A valine, set beside a glutamate in a helical stretch of the target, offers a nonpolar foothold on a surface rich in charged side chains. The target is a 3-hydroxyacyl-CoA dehydrogenase C-terminal domain-containing protein from Bacteriovoracaceae, and the binder is a nanobody of 126 residues. All structures and binding effects described here are computed, and none has been tested by experiment.

Target sequence: MNHALNLIACKRKWSMASVLVERLKRGFIFMNKENTLVVIENNHPLYATISKHFATRSVEEALSSYETYDLVIDLSPLRTKNKVLFLKELVRTTKAEVISDLSLTWPEMVLQNCPKVSGAMSLLFFSPTQKVETFAKNPAAQKHIDDFLAVIEKSGVNHQDLKVGFHYPRAISMIINEAYFALEENLASPKDIDLAMKFGVNYPLGPIEWGDKIGLKYIVDLLNELYEITEDSRYRVSRELKLKGNQL

Starting nanobody: QVQLQESGGGLVQAGGSLRLSCAASGGDVDILAMAWFRQAPGKAREFAAGINLFLERIDYEDSVKGRFTISRDNAKNTMYLQMNSLKPEDTAVYYCAAKVGFTKEGIRSPNAYDYWGKGTQVTVSS

Predicted complex (target, then binder):
């Protein structure tokens, strides 16, 4: 018997098995990539990672009728009013399941106005941890969220109730806003504030540099959303943060 | 509901500059994008420059890139178009437009826009 034929057949069998393994991975990833659309802007902190695995569209492109998907992950950086308007149009144009980043929103208001949205997450704000706050209406939505997060090497912390600003975006926005009040009053330099918090409180980042990593616009947007909803003066944006976060 | 008022048009020699303004007033509606379109005589209305306000992105048509600068004063709800190094082919009626709804149309499409100004004439003499 020809060992060369067996080697060639084995090589083809391994090649076919490798193709099948890649198809199984690609079938799972293909179902996520081929059947999953991520609405995301190219300046999103995770854009490079997400675009390696999934089809992506900007908000401006997301309402195209050219493609069909089983799942849409909406990571658009929209406040409550615009998020509701966008999601209503999105669910009108697709039969896909929709899961949305509600970081900048009043989540109960969005979910009430867009009942076809099956789950939510908070991924917009840069975080030094791999934990992501999530919400799902049902186990299938939770599985889709968990599978998506696993692809980008993150894991979910599921909430039963969602609050404006979740926990992390709200807490970090308030910390950063306080740092900007200190800048506004000329109490310390940006560098001194960051060093004081890193050295004195053992933060992984100083609040000024942390704000830059998140994006000051998103922090301003969330604080404005919180203030408009609660009328609580602790969410009032510092003048210095407002100036730097509203630059265009 | 939203009313758009353009100003700043006029006659200018080639190589000159003009600054257009578009003041938005009226309704209590969040604007998603604002843009300048222009229409030369006998031609279709074409996109010149636009601002995606929720993404804070600016887009320019290729023939004006580097010469025109779009900006906005959020406090005054006013958009500006600084037009430098003007050419005779820039002669057109310039329209301000505002987008308030999400649609399938991109910001370069006139069909994306819900509100329009009356237009302001820009004439560039050679």
């Amino acid at each position: 018997m020809n060992h060369a034929l067996n080697l060639i057949a084995c090589k083809r069998k391994w090649s076919m098995a490798s193709v099948l393994v890649e198809r199984l991975k690609r079938g799972f990833i293909f179902m996520n990539k081929e059947n999953t659309l991520v609405v995301i802007e190219n300046n999103h902190p995770l854009y490079a990672t997400i675009s390696k695995h999934f089809a992506t569209r900007s908000v401006e492109e997301a309402l195209s009728s050219y493609e069909t998907y089983d799942l849409v992950i909406d990571l658009s950086p929209l406040r409550t009013k615009n998020k509701v308007l966008f999601l209503k149009e999105l669910v009108r144009t697709t039969k896909a399941e929709v899961i949305s980043d509600l970081s900048l929103t009043w989540p109960e208001m969005v979910l009430q106005n867009c009942p076809k949205v099956s789950g939510a997450m908070s991924l917009l704000f840069f975080s030094p941890t791999q934990k992501v706050e999530t919400f799902a209406k049902n186990p299938a939505a939770q599985k889709h969220i968990d599978d998506f997060l696993a692809v980008i090497e993150k894991s979910g912390v599921n909430h039963q109730d969602l609050k404006v600003g979740f926990h992390y975006p709200r807490a970090i926005s308030m910390i950063i806003n306080e740092a900007y009040f200190a800048l506004e009053e000329n109490l310390a330099s940006p560098k001194d504030i960051d060093l004081a918090m890193k050295f004195g409180v053992n933060y992984p980042l100083g609040p000024i540099e942390w704000g830059d990593k998140i994006g000051l616009k998103y922090i301003v947007d969330l604080l404005n959303e919180l203030y408009e909803i609660t009328e609580d003066s602790r969410y009032r944006v510092s003048r210095e943060l407002k100036l730097k976060g509203n630059q265009l | 509901q939203v009313q758009l008022q353009e100003s700043g048009g006029g006659l200018v020699q080639a190589g000159g500059s003009l600054r257009l303004s578009c003041a938005a007033s009226g309704g209590d509606v969040d604007i998603l994008a604002m843009a300048w379109f222009r229409q030369a005589p006998g031609k279709a209305r074409e996109f010149a420059a636009g601002i995606n306000l929720f993404l804070e992105r600016i887009d320019y048509e290729d023939s004006v890139k580097g010469r025109f600068t779009i900006s906005r004063d959020n406090a005054k709800n006013t958009m500006y178009l600084q037009m430098n190094s003007l050419k005779p082919e820039d002669t057109a009626v310039y329209y301000c437009a505002a987008k308030v709804g999400f649609t399938k149309e991109g910001i370069r499409s006139p069909n994306a826009y819900d509100y329009w100004g009356k237009g302001t004439q820009v004439t560039v003499s050679s």

Numbering is sequential along each chain and follows no antibody scheme. In the starting model, the valine, V59, meets the binder's F54 from CDR2 and F102 from CDR3. Nearby, the binder's N52 forms a hydrogen bond with target E60, and its R57 forms a salt bridge with target E41. Each step alters the best design so far, called the parent, and is judged against it.

The first step makes the replacement L32→D in CDR1, and the predicted effect is strongly negative. The leucine only grazes target N82, yet the aspartate variant cannot be placed reliably on the target. So light a contact does not explain the loss; the leucine may instead help to support its own loop.

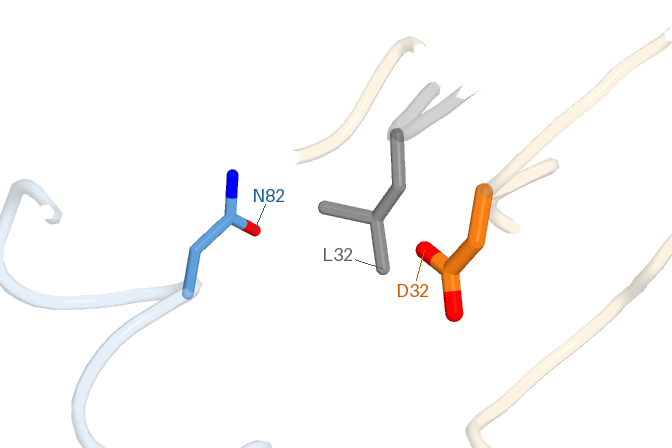
L32→D near target N82, with the old side chain in gray, the new one in orange and the target residue in blue. Each close-up shows one of several predicted models, with close polar atoms joined by dashes; a bond that most other predictions lack is treated as absent in the text.

With N52→D and L55→S together in CDR2, predicted binding is greatly reduced. In the parent, N52 hydrogen-bonds to target E60 and L55 rests against target E41 and P77, whereas the variant finds no convincing binding mode. Aspartate would bring a negative charge up to a glutamate, and serine would remove most of a nonpolar contact. Either could be responsible.

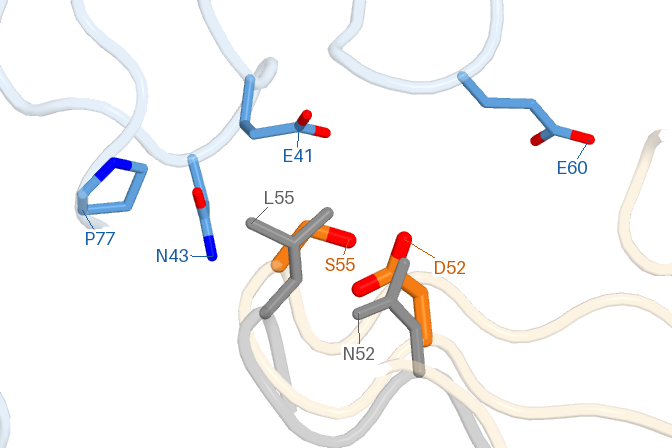
L55→S and N52→D with target E41, N43, E60 and P77.

The single replacement L55→K reduces predicted binding. The packing against target E41 and P77 gives way to an uncertain placement of the binder. Although a lysine might in principle pair with the glutamate, the result suggests that this spot is better served by a branched hydrocarbon lying against the proline ring.

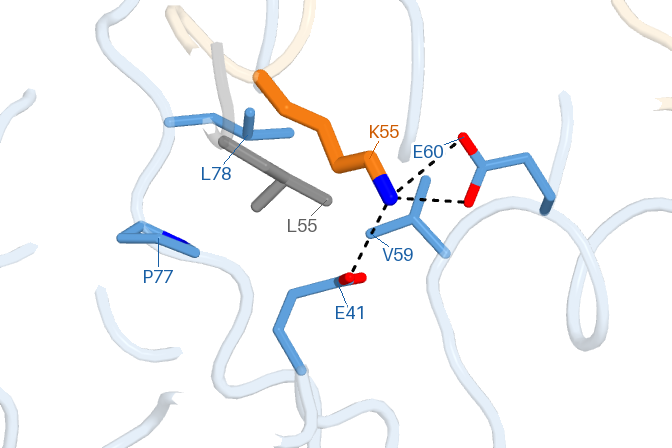
L55→K among target E41, V59, E60, P77 and L78.

Combining R57→N in CDR2 with I107→R in CDR3 has a large negative predicted effect. The parent's R57 pairs with target E41 and its I107 lies against target E60; the variant yields no dependable complex. A short, neutral asparagine cannot keep the salt bridge, but its share of the loss cannot be separated from that of the new arginine.

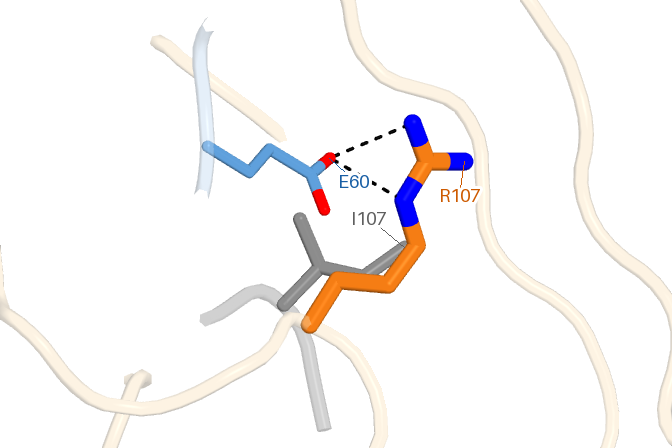
I107→R beside target E60.

After F102→T in CDR3, predicted binding is sharply reduced. The phenylalanine sits among target V59, N82, L85 and F86, a largely hydrophobic patch formed by helical residues. Threonine is smaller and more polar, and probably leaves this patch unfilled, which would explain why the model no longer settles on an arrangement.

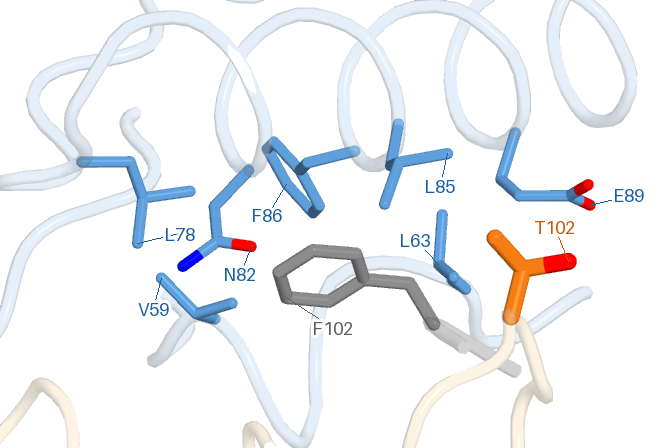
F102→T, laid onto the parent's pose, with target V59, L63, L78, N82, L85, F86 and E89.

The next step pairs D30→S in CDR1 with F54→Y in CDR2, and predicted binding is improved. Serine lies against target K81 as the aspartate does, and tyrosine keeps an aromatic ring on target V59 and L78. Since the partners are the same, the contacts neither explain the gain nor assign it to one replacement. Both pass into the new parent.

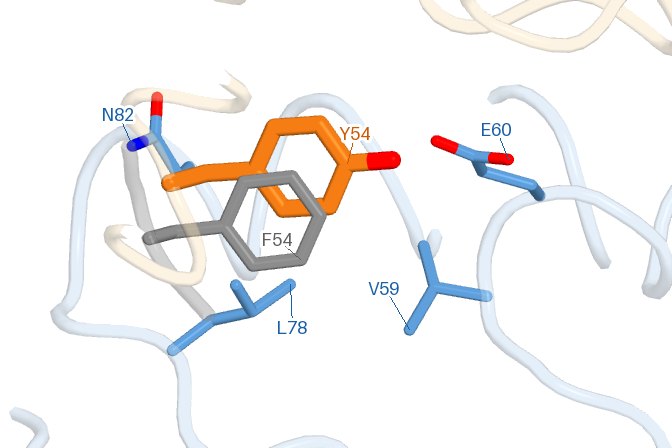
F54→Y with target V59, E60, L78 and N82.

Introducing S30→N and G106→T leaves predicted binding essentially unchanged. Asparagine retains the contact with target K81 and adds a hydrogen bond to target N82, while CDR3 position 106 has no lasting contact as either glycine or threonine. The new bond may merely repay the cost of taking polar groups out of water, or the threonine may offset it. Neither replacement is kept.

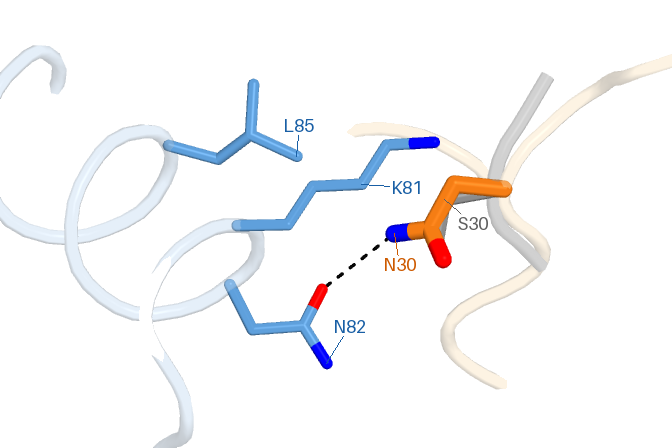
S30→N beside target K81, N82 and L85.

For L32→Y together with T103→H, the predicted effect is strongly negative. Both original residues are marginal to the interface, L32 brushing target N82 and T103 brushing target L63, yet the variant has no well-defined position on the target. The larger rings may crowd the interface or reshape the loops, though the contacts do not establish this.

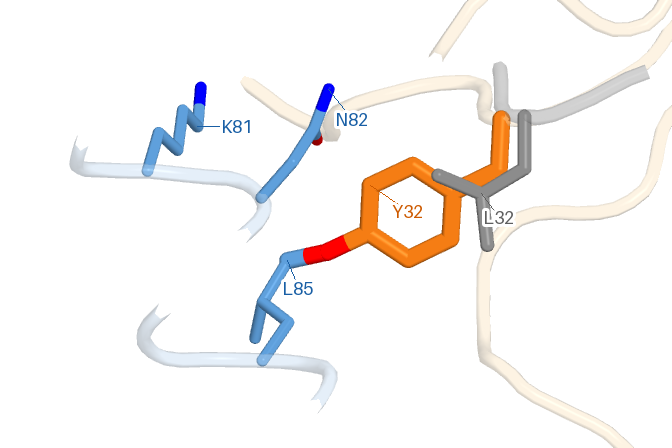
L32→Y near target K81, N82 and L85.

Predicted binding is reduced by R57→S alone. The arginine's salt bridge to target E41 disappears, and serine makes no persistent contact in its place. Because nothing else is replaced, this step supports the inference that a long, positively charged side chain is useful here for reaching the acidic loop residue.

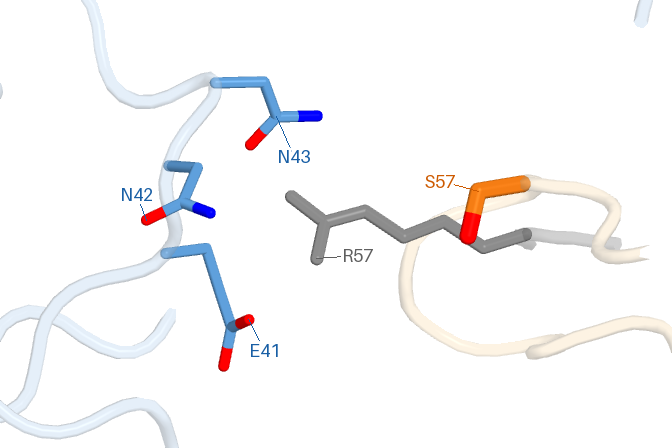
R57→S with target E41, N42 and N43.

The replacement I107→N has a positive predicted effect. In the parent, isoleucine only skims target E60, whereas asparagine packs against it and forms a hydrogen bond involving the backbone. The binder's N52 loses its own bond to that glutamate, so the modelled gain comes with an exchange of partners. A compact amide plausibly suits this charged neighbour better than a hydrocarbon does, and N107 joins the parent.

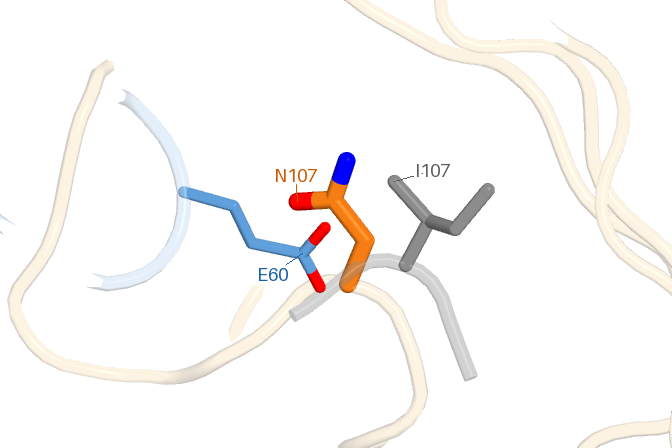
I107→N beside target E60.

When F102→Y is combined with G106→H, predicted binding is greatly reduced. The binder adopts a different pose, in which residue 102 leaves target V59, L85 and F86 to lie against target E60 and E61, hydrogen-bonding to the latter. Histidine does not maintain the glycine's faint contact with target E60. The hydrophobic patch may accommodate a hydroxyl poorly, although replacing a flexible glycine could also redirect CDR3.

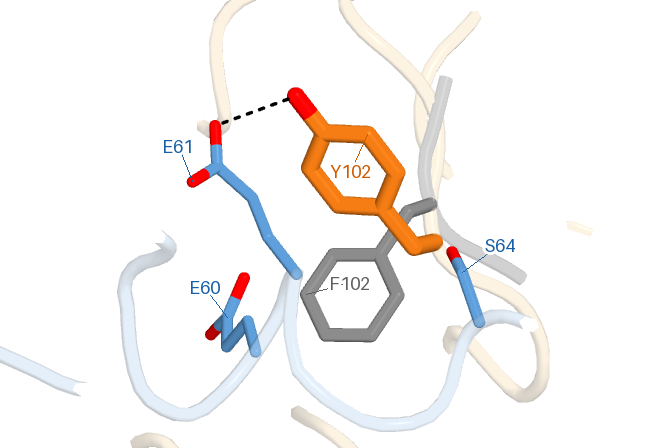
F102→Y, with the parent laid onto the new pose, near target E60, E61 and S64.

Making R57→S and F102→T at once gives a strongly negative predicted effect. In this parent, R57 packs and pairs with target E41 and hydrogen-bonds to target N43, while F102 covers target V59, L85 and F86. No credible complex emerges with both side chains shortened, in keeping with the earlier result for each replacement alone.

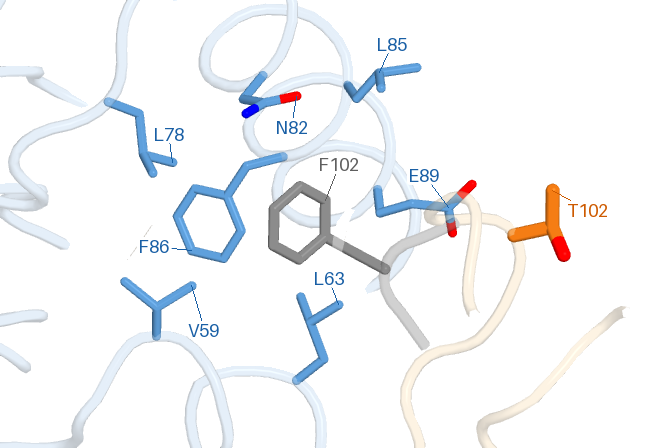
F102→T, superimposed on the parent's pose, among target V59, L63, L78, N82, L85, F86 and E89.

With L55→H, predicted binding is much reduced. The leucine lies on target E41 and P77, and the histidine variant cannot be positioned with any certainty. Histidine offers comparable bulk but is flat and polar. Taken with the lysine and serine variants, it suggests that this position needs nonpolar character and that size alone is insufficient.

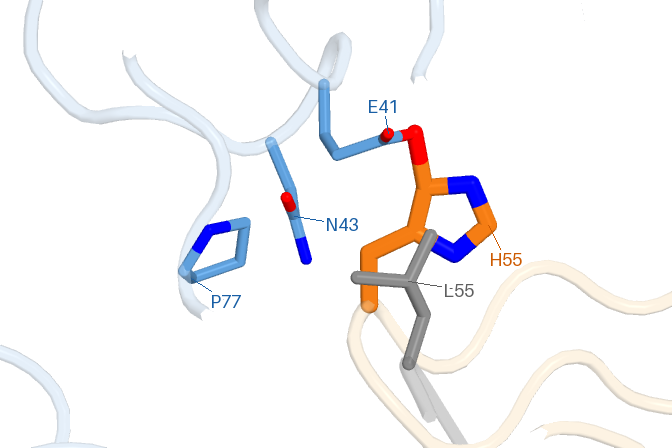
L55→H with target E41, N43 and P77.

The CDR2 replacements Y54→L and I58→T together have a large negative predicted effect. Tyrosine rests on target V59 and L78; in a shifted pose, leucine keeps V59 but trades L78 for target N82 and L85, with a backbone hydrogen bond to N82. Binder position 58 has no stable contact before or after. Elsewhere, the binder's N52 regains target E60 and its L55 reaches target V59, but its E56 leaves target K217 and its F102 loses target V59 and L85. An aromatic ring at position 54 may therefore help to keep F102 seated, although an indirect effect of the threonine cannot be excluded.

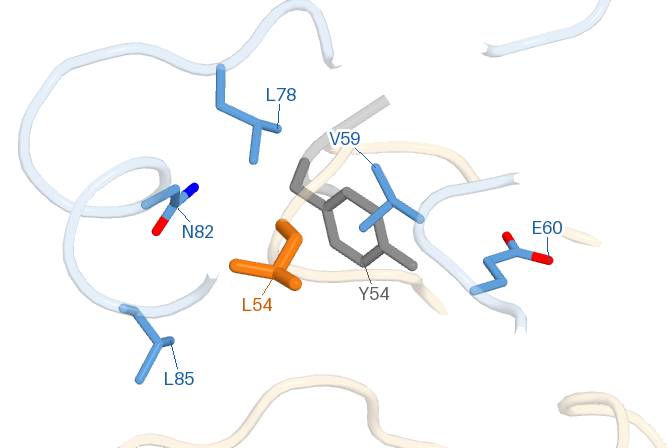
Y54→L among target V59, E60, L78, N82 and L85.

In CDR1, S30→W improves predicted binding. Serine makes only glancing contact with target K81 and N82 in this parent, whereas tryptophan lies against target K81 and L85 and hydrogen-bonds to N82. The indole seems suited to this helix because it combines a broad nonpolar face with a hydrogen-bond donor; the earlier asparagine makes a bond to N82 without reaching L85. The binder's Y54 also gains target N82, and its L55 gains target L78. Binder E56 comes close to the like-charged target D221, a possible cost, but W30 is carried forward.

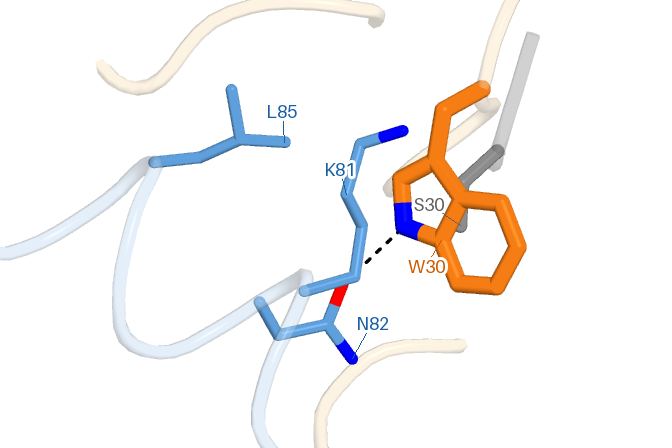
S30→W beside target K81, N82 and L85.

The predicted effect of F102→V is strongly negative. The parent's ring now contacts target V59, L85, F86 and E89, and with valine no trustworthy binding mode remains. Valine resembles threonine in shape but is nonpolar, so their shared outcome suggests that the patch requires the reach and flat surface of a ring as well as hydrophobicity.

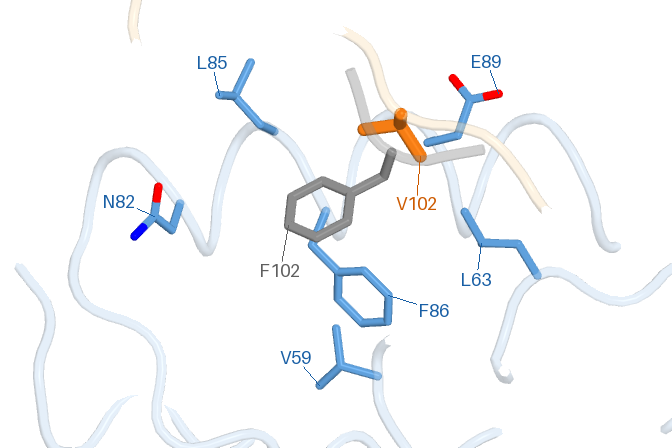
F102→V, laid onto the parent's pose, with target V59, L63, N82, L85, F86 and E89.

With the adjacent replacements G106→K and N107→R, predicted binding is greatly reduced. Lysine loses the glycine's light touch on target E60, while arginine stays against that glutamate and exchanges the backbone hydrogen bond for a salt bridge. The binder's N52 recovers its bond to target E60, its L55 loses target L78, and its E56 moves away from target D221. Several of these changes look favorable, so the contacts explain the result poorly. Strain from placing long, positive side chains next to each other in the loop is one possibility, and the parent is retained.

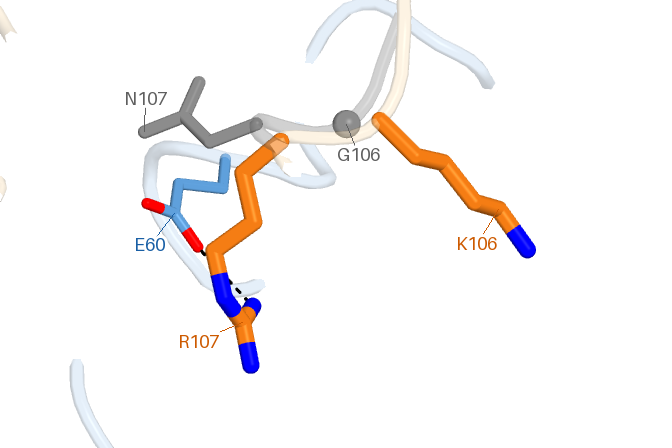
N107→R and G106→K near target E60.

The best design overall carries D30→W, F54→Y and I107→N relative to the starting nanobody. Its predicted binding is greatly improved, and its interface is modelled with confidence.

Final sequence: QVQLQESGGGLVQAGGSLRLSCAASGGDVWILAMAWFRQAPGKAREFAAGINLYLERIDYEDSVKGRFTISRDNAKNTMYLQMNSLKPEDTAVYYCAAKVGFTKEGNRSPNAYDYWGKGTQVTVSS

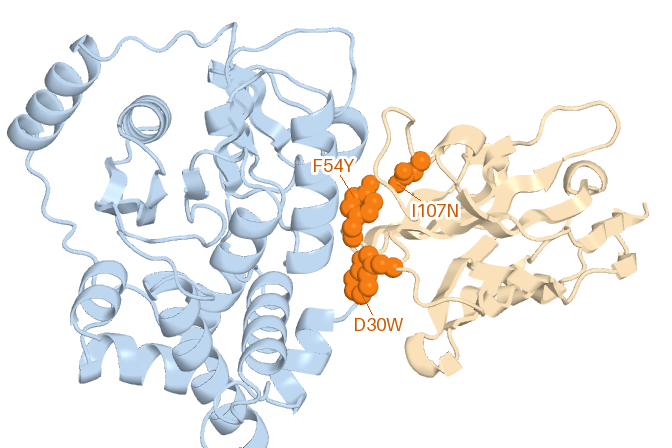
The final complex, with the target in pale blue, the binder in pale orange and the side chains that differ from the start as orange spheres.

For this target, the predictions favor a hydrophobic centre with specific polar contacts around it. At the centre, they call for phenylalanine at binder position 102 against target V59, L85 and F86, an aromatic ring at 54 over target V59 and L78, and leucine at 55 beside target E41, P77 and L78. Around it, they favor arginine at 57 for target E41 and N43, asparagine at 107 for target E60, and tryptophan at 30 across target K81, N82 and L85. The binder's E56 and K104 complete the interface, at target K217 and at target L63 and S65 respectively, but their preferences are unexplored.

The predictions disfavor small side chains at position 102, polar or charged ones at 55, a shortened side chain at 57 and aspartate in place of the binder's L32. With less certainty, because the evidence comes from paired replacements, they also argue against tyrosine at 32 or 102, leucine at 54, and bulky or positive residues at 106 and 107. An added hydrogen bond or salt bridge is no assurance of better predicted binding here, and every predicted gain leaves the central hydrophobic packing in place.